# Editing a minibinder against RutR

The target was the HTH-type transcriptional regulator RutR from Micrococcales: MPARGPYRKTAAKREEILRAALDVVDKNGFSGATVKELAEAVDMSQNGMLYYFGSKDALFLEILRWHDADTAAMIDPEHTDFSIGFANRILDALSYSVAVNGISQLLLSLLIAAGDPEHPAHTYFRERYESFVLYAHQGLSGAQARGEFPADGDPEAAAVILASSFDGLQLMWMYDPSIDVRARMAQLLSSLGVSDAASTETSSAPTGPEAAPIR

The starting design was a minibinder of 67 residues: DRYRRLRRRLLERLVRAVRDGSRHLSFWDIPALSNMASRSEDEDEKERIRRLLRQYRAIVEDDDDDD

Predicted starting complex, target first:
């Protein structure tokens, strides 16, 4: 077994801080989640907190990376056929984002700040959008080849629309939580002409990320 | 070709993450990489991507020890 003592202690403390930070964001909003508030939640000094992460924005970027990695760890690429059910995976990811305390608010708040090319999260969000668009384009192109997306449709344009609406539905949901973001995204897919089984691929059993652990 | 560049950049990120032992891939990177492997007509490329994804998952699982 690899030596794990120092790294395990550091990793456990970092995870405690990251989990507490999500709870603070859920309760107080992104702007209300100050370094002071986060430090108090985990019984640390503000200087101690900044020693671990460097800045508030760097801390919240690491929370997103931790969340992404935990979600990705639930995926086994050898035993998951992503060429089938791409639409349901988008729907499941959207449902999960609004179900996890504070994650939508963190994502969208940091996304806006990261629009500045000098922001520490700028490259992360650019690459995240690139991968979403690539994934959606792959799924739409495959569906098109199978007759499950219009032959005269434009998979690139549709992929951009899906990426935009993925974030936009979460934004509207934060103002009106009665919005069923999954149902609205499924309606969008249907309106774009995607006929493959968004409704038949949806089951009562979870098929994407789940509550706890977020792995 | 825009999508060829996106695929190349994404694969480079995977290679770097595995080499460096980092968990810095975004949420959509894994599904997109898996589809690149499935759609590849080059069996060596397909297996390389799948091997790298297995290695990445192992890195992430090691890092998530809940002591």
């Amino acid at each position: 077994m690899p030596a794990r003592g120092p790294y395990r202690k550091t990793a456990a403390k970092r995870e405690e801080i990251l989990r507490a930070a999500l709870d603070v964001v859920d309760k107080n909003g992104f702007s209300g989640a100050t370094v002071k508030e986060l430090a108090e939640a985990v019984d640390m000094s503000q200087n101690g907190m900044l020693y671990y992460f460097g800045s508030k924005d760097a801390l919240f970027l690491e929370i997103l990376r931790w969340h992404d990695a935990d979600t990705a760890a639930m995926i086994d690429p050898e035993h998951t056929d992503f060429s089938i059910g791409f639409a349901n995976r988008i729907l499941d990811a959207l449902s999960y984002s609004v179900a996890v305390n504070g994650i939508s608010q963190l994502l969208l708040s940091l996304l806006i700040a990261a629009g500045d090319p000098e922001h520490p999260a700028h490259t992360y969000f650019r690459e995240r959008y690139e991968s979403f668009v690539l994934y959606a384009h792959q799924g739409l192109s495959g569906a098109q080849a199978r007759g499950e997306f219009p032959a005269d449709g434009d998979p690139e344009a549709a992929a951009v629309i899906l990426a935009s609406s993925f974030d936009g539905l979460q934004l509207m949901w934060m103002y009106d939580p009665s919005i069923d973001v999954r149902a609205r995204m499924a309606q969008l897919l249907s309106s774009l002409g995607v006929s493959d089984a968004a409704s038949t691929e949806t089951s009562s059993a979870p098929t994407g990320p789940e509550a706890a652990p977020i792995r | 070709d825009r999508y060829r560049r996106l695929r190349r950049r994404l694969l480079e990120r995977l290679v770097r993450a595995v080499r460096d032992g980092s968990r810095h891939l975004s949420f959509w990177d894994i599904p997109a990489l898996s589809n690149m492997a499935s759609r590849s007509e080059d069996e060596d490329e397909k297996e390389r991507i799948r091997r790298l994804l297995r290695q990445y998952r192992a890195i992430v699982e090691d890092d998530d020890d809940d002591d």

The site combined a largely hydrophobic pocket, lined by target I90, A93, F132, Y135 and F166, with acidic surroundings that included D70, E78, E127, E130 and E156. Binder helix 2 lay across the pocket, helix 1 followed target residues 127–137, and helix 3 faced residues 69–78.

All structures and binding effects here were computed and would need testing in the laboratory. Each step edited the baseline, the best design up to that point. Edits always refer to the binder.

## 1. L25Y, R57N and D62Q

The predicted binding outlook for L25Y, R57N and D62Q was negative. In the loop, Y25 reached target A69 and A72. On helix 3, N57 met target P77, while position 62 stayed out of contact. Binder V60 lost its packing against target A69, perhaps displaced by the tyrosine, but no single edit could be blamed. The baseline stood.

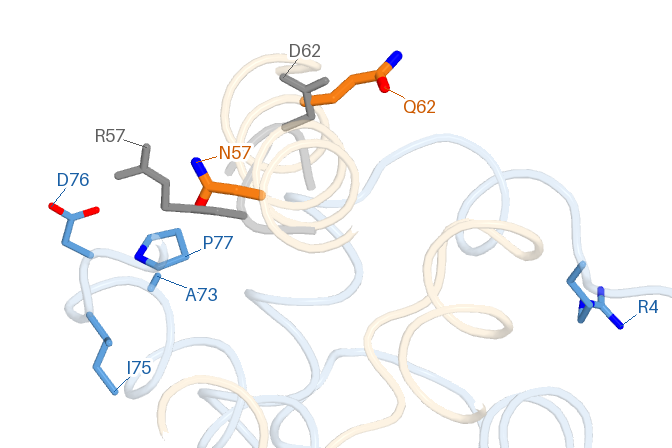
R57N and D62Q with target R4, A73, I75, D76 and P77, showing old side chains in gray, new ones in orange and target residues in blue. Here and below, any dashes link polar atoms that lie close in one sampled model; the text counts only contacts that most of the models share.

## 2. Y3F

When introduced into helix 1, Y3F improved predicted binding. Both rings rested against target V133, L134, H137 and E156, so this partly nonpolar patch may have preferred a ring without a hydroxyl. Elsewhere, binder S34 and R57 gained hydrogen bonds to the target backbone. Y3F entered the baseline.

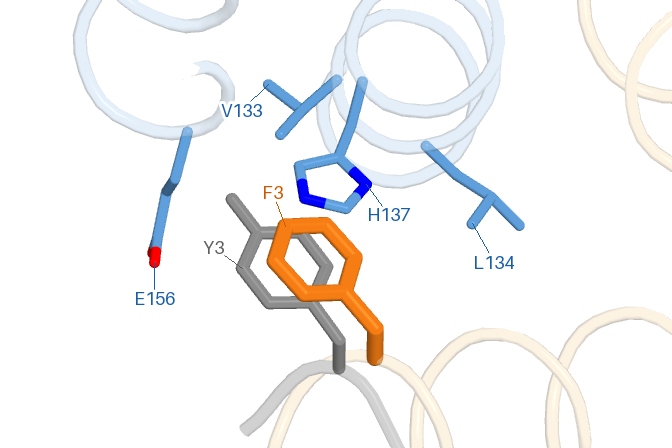
Y3F beside target V133, L134, H137 and E156.

## 3. W28K

Consider W28K, which made modelled binding far worse. The tryptophan on helix 2 had filled the pocket among target I90, A93, S131, F132, Y135 and F166. With lysine, the binder could not be placed reliably. A slender, charged side chain was presumably a poor substitute for a broad ring in such nonpolar surroundings. W28 stayed.

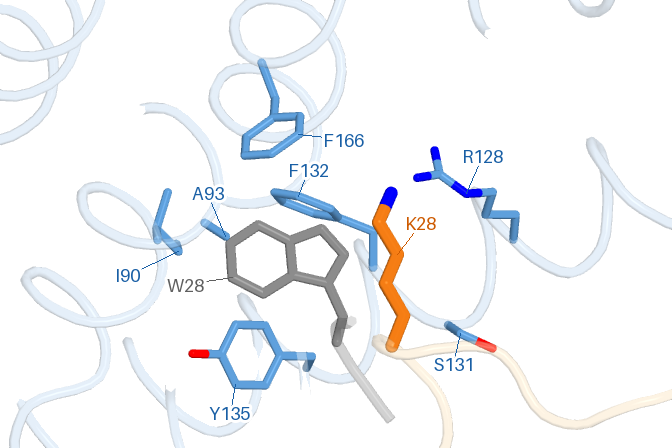
W28K with target I90, A93, F132, Y135 and F166.

## 4. N35Q, R50H and R57M

For N35Q, R50H and R57M, the computed outlook was roughly neutral. On helix 2, N35 had hydrogen-bonded to the backbone of target F82 and S83; the longer glutamine bonded to that of Y135 instead and still engaged Q138. H50 made no lasting contact, and M57 traded a hydrogen bond to target I75 for packing against H79. The binder shifted, with gains and losses apparently balancing. None of the edits was kept.

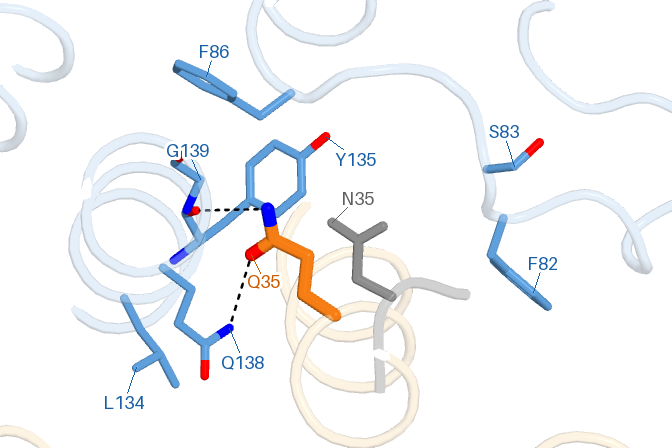
N35Q among target F82, S83, Y135 and Q138.

## 5. R13T, R23F and I30W

Introduced together, R13T, R23F and I30W severely impaired predicted binding. R13 on helix 1 had formed a salt bridge with target E127 and a hydrogen bond to S131, while R23 in the loop had paired with target D70. Their replacements preserved none of these. W30 spread across target A72, I75, P77 and F82, but the loss of arginines suited to an acidic surface probably outweighed that packing. All were discarded.

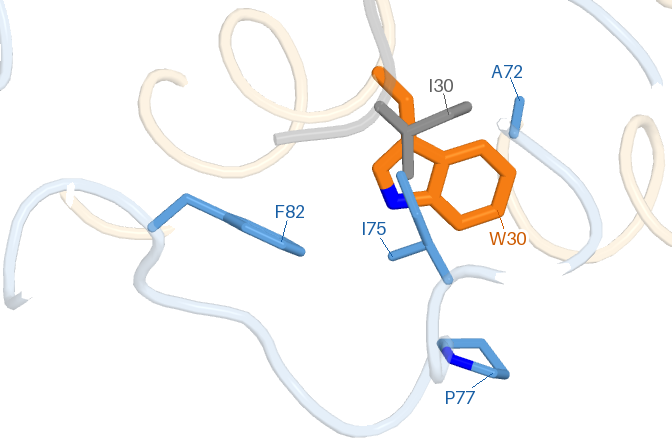
I30W with target A72, I75, P77 and F82.

## 6. D66W

Consider D66W, which left expected binding about the same. The aspartate near the binder's C terminus had no stable partner, whereas tryptophan lay against target E15 and D70. It also made a backbone hydrogen bond to target R19, as binder D63 lost its own. Contacts from a presumably mobile tail may have been worth little, and the edit was not adopted.

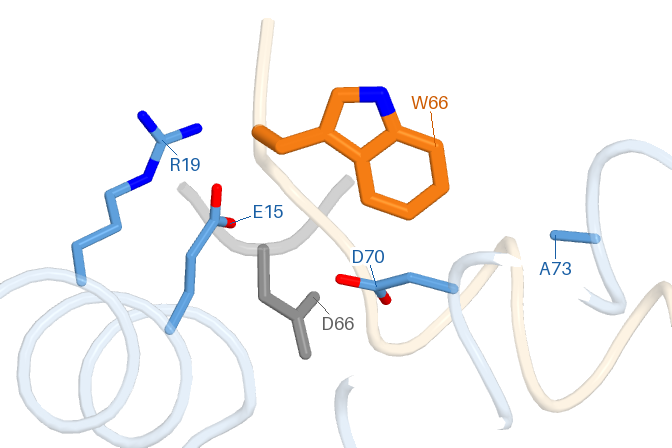
D66W near target E15, R19 and D70, with the old binder overlaid on the new pose.

## 7. R13E, I30T and P31K

The modelled outlook for R13E, I30T and P31K was unfavorable. E13 turned the attraction to target E127 into a meeting of like charges, and T30 let go of target I75. K31 gained a salt bridge with target D76 but gave up proline's contact with F82. The binder also shifted. Repulsion and lost nonpolar packing were plausible causes, and the baseline remained.

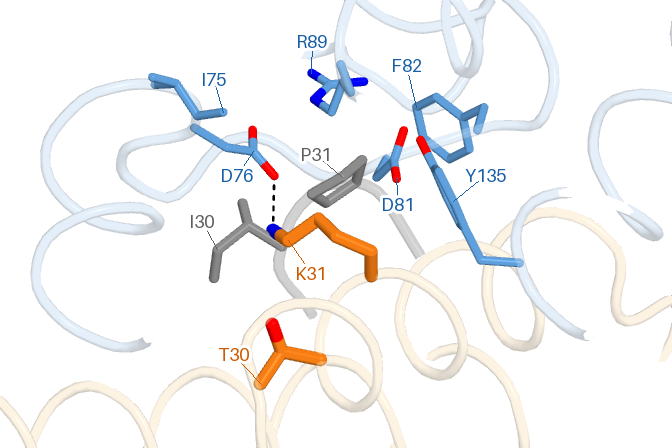
P31K and I30T with target I75, D76, F82 and Y135.

## 8. F3W, R7N and A32L

When placed in the baseline, F3W, R7N and A32L weakened predicted binding. W3 kept the same partners as phenylalanine, while N7 only grazed target L134, which arginine had covered. L32 reached target S131 but lost alanine's backbone hydrogen bond to Q138. Extra bulk may have nudged helix 2, since binder S34 and N35 also lost contacts. The edits were dropped.

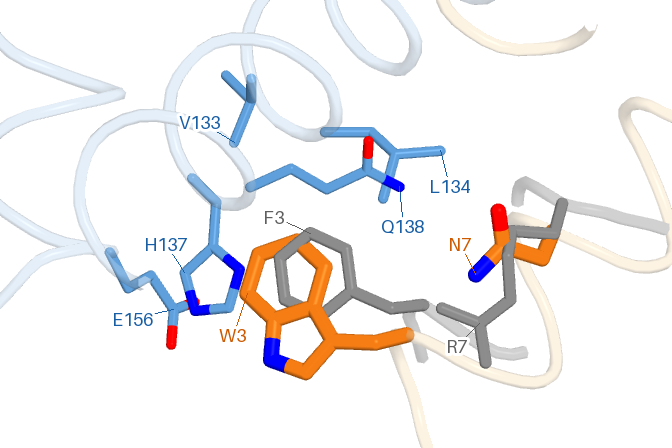
F3W and R7N with target V133, L134, H137, Q138 and E156.

## 9. R50Y, Y56F and D63S

Consider R50Y, Y56F and D63S on helix 3, which together improved computed binding. Y50 settled against target E78, which arginine had only brushed, and F56 remained at the margin of the interface. S63 removed a negative charge near target E15 and kept the backbone hydrogen bond to R19, though the salt bridge with R19 disappeared. Better packing and less repulsion could both have contributed. All three joined the baseline.

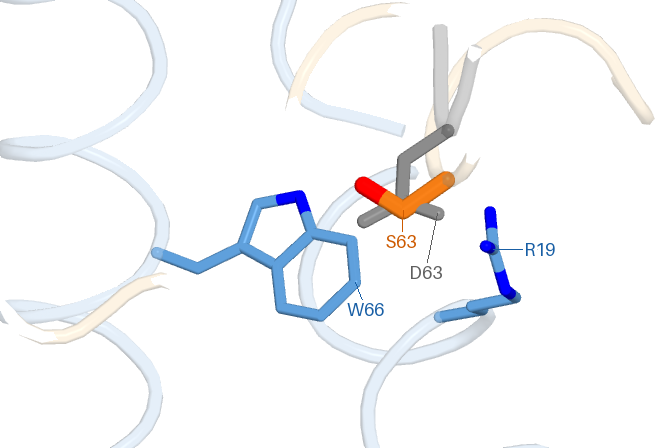
D63S with target R19 and W66.

## 10. R23W, Y50E and V60M

For R23W, Y50E and V60M, the predicted outlook was poorer binding. W23 still touched target A69 but lacked arginine's salt bridge with D70 and hydrogen bond to the W66 backbone. E50 lost contact with target E78, as might be expected of two acids, and M60 left target A69 and A73. Each edit removed interactions, so the cost may have been shared. The baseline was unchanged.

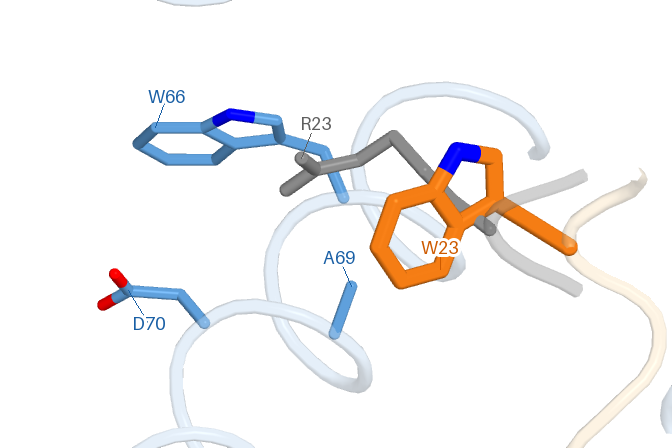
R23W beside target W66, A69 and D70.

## 11. M36V

When introduced into helix 2, M36V had essentially no effect on modelled binding. Methionine had only skimmed target L134 and Q138, and valine skimmed Q138, so there was apparently little to lose. M36 was retained.

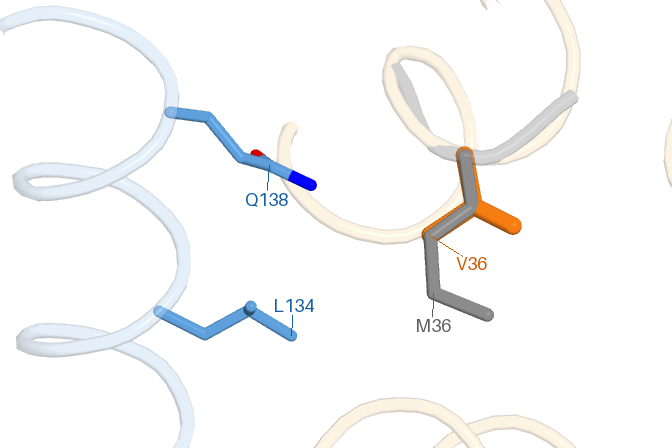
M36V near target L134 and Q138.

## 12. R39Q

Consider R39Q, which left predicted binding much as it was. On helix 2, arginine had made a salt bridge with target D81 and a hydrogen bond to S83, but also sat near the positive R146. Glutamine merely brushed S83. Removing attraction and repulsion together may have evened out. The edit was not carried forward.

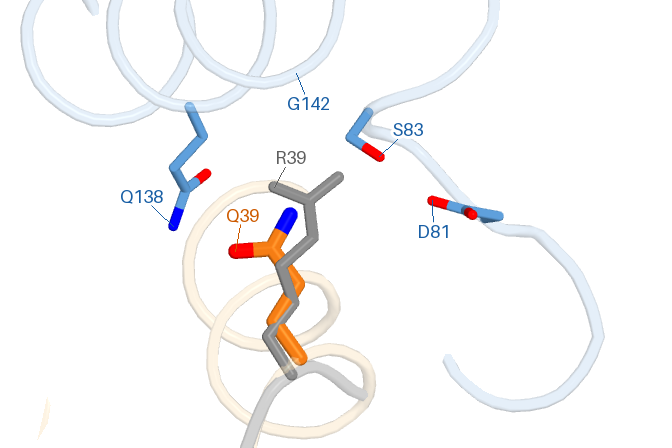
R39Q with target D81, S83, Q138 and G142.

## 13. F27I, P31M and D64N

The computed binding outlook for F27I, P31M and D64N was positive. I27 kept target T71 and I75 and added P209. M31 held proline's partners, target F82 and Y135, and extended to I75. N64 replaced a like-charge encounter with target D70 by a hydrogen bond. Fuller nonpolar packing and relief of repulsion were both reasonable explanations, and the set became part of the baseline.

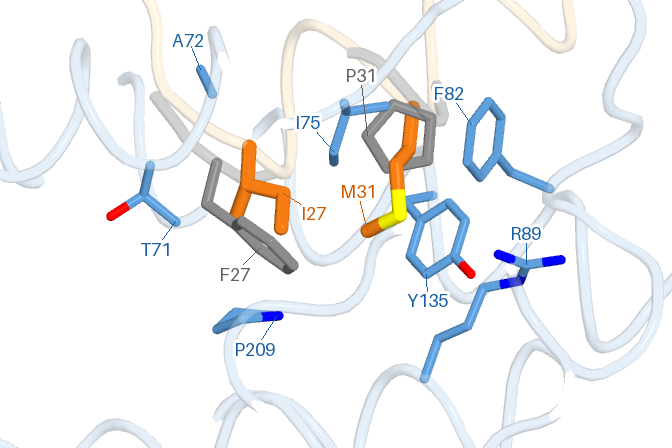
F27I and P31M among target T71, I75, F82, Y135 and P209.

## 14. N35E

Introduced alone, N35E impaired predicted binding. Asparagine had hydrogen-bonded to target Q138 and the backbone of F82 and S83, whereas glutamate only leaned on Q138. An amide can donate hydrogen bonds and a carboxylate cannot, which might also explain why glutamine was tolerated in step 4. N35 stayed.

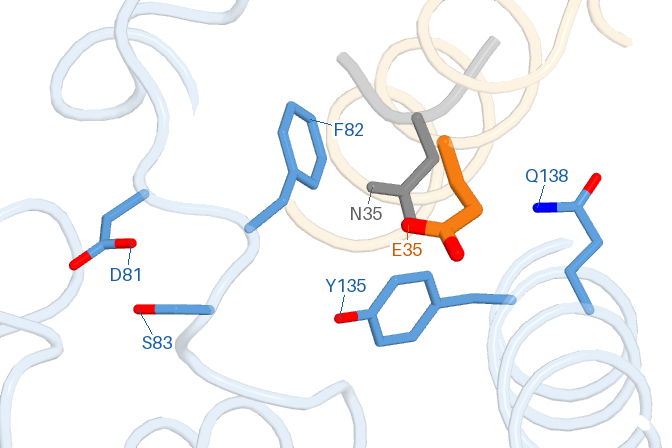
N35E with target D81, F82, S83 and Q138.

## 15. R9K, I27W and R57W

Consider R9K, I27W and R57W, which worsened expected binding. K9 preserved the salt bridge with target E130. W27 exchanged target P209 for A93, and W57 stayed against target A73 but lost the hydrogen bond to its backbone. Binder R13, A32 and S34 also lost hydrogen bonds, suggesting that the bulky rings disturbed the wider fit. These edits were set aside.

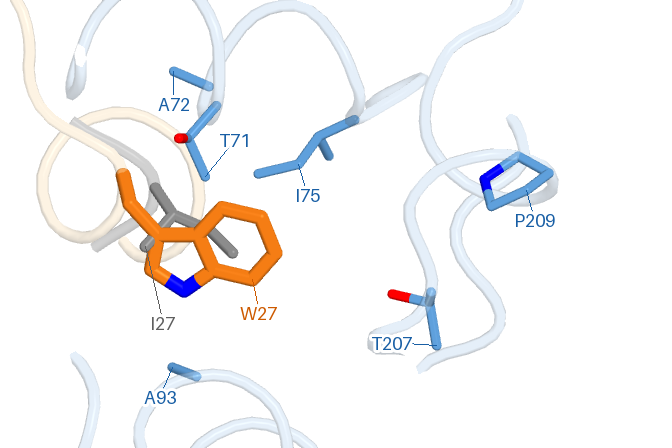
I27W with target T71, I75, A93 and P209.

## The resulting design

The best design came from step 13 and carried Y3F, F27I, P31M, R50Y, Y56F, D63S and D64N. Its predicted binding was far better than that of the starting design, and its interface was modelled with confidence.

Its sequence was: DRFRRLRRRLLERLVRAVRDGSRHLSIWDIMALSNMASRSEDEDEKERIYRLLRQFRAIVEDSNDDD

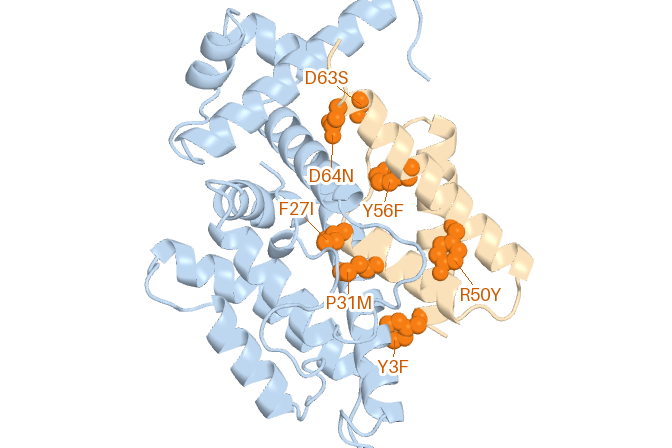
The final complex, with the target in pale blue, the binder in pale orange and side chains that differ from the start as orange spheres.

## What RutR wanted from a binder

The predictions favored a nonpolar center on binder helix 2, with W28 in the pocket, medium-sized hydrophobic side chains at 27 and 31, and a small residue at 32. Phenylalanine suited position 3, and a hydrogen-bonding amide suited 35. Single edits supported the choices at 3, 28 and 35; the others were inferred from grouped edits.

Around that center, the favored designs complemented the target's acids. Binder R13 and R23 paired with target E127 and D70, binder Y50 rested on target E78, and neutral polar residues replaced the aspartates at binder positions 63 and 64. The edits tried at 36, 39 and 66 made little difference.

The predictions argued against putting a charge in the pocket, facing acid with acid, or trading hydrogen bonds and salt bridges for bulk. Added contacts alone did not guarantee better predicted binding.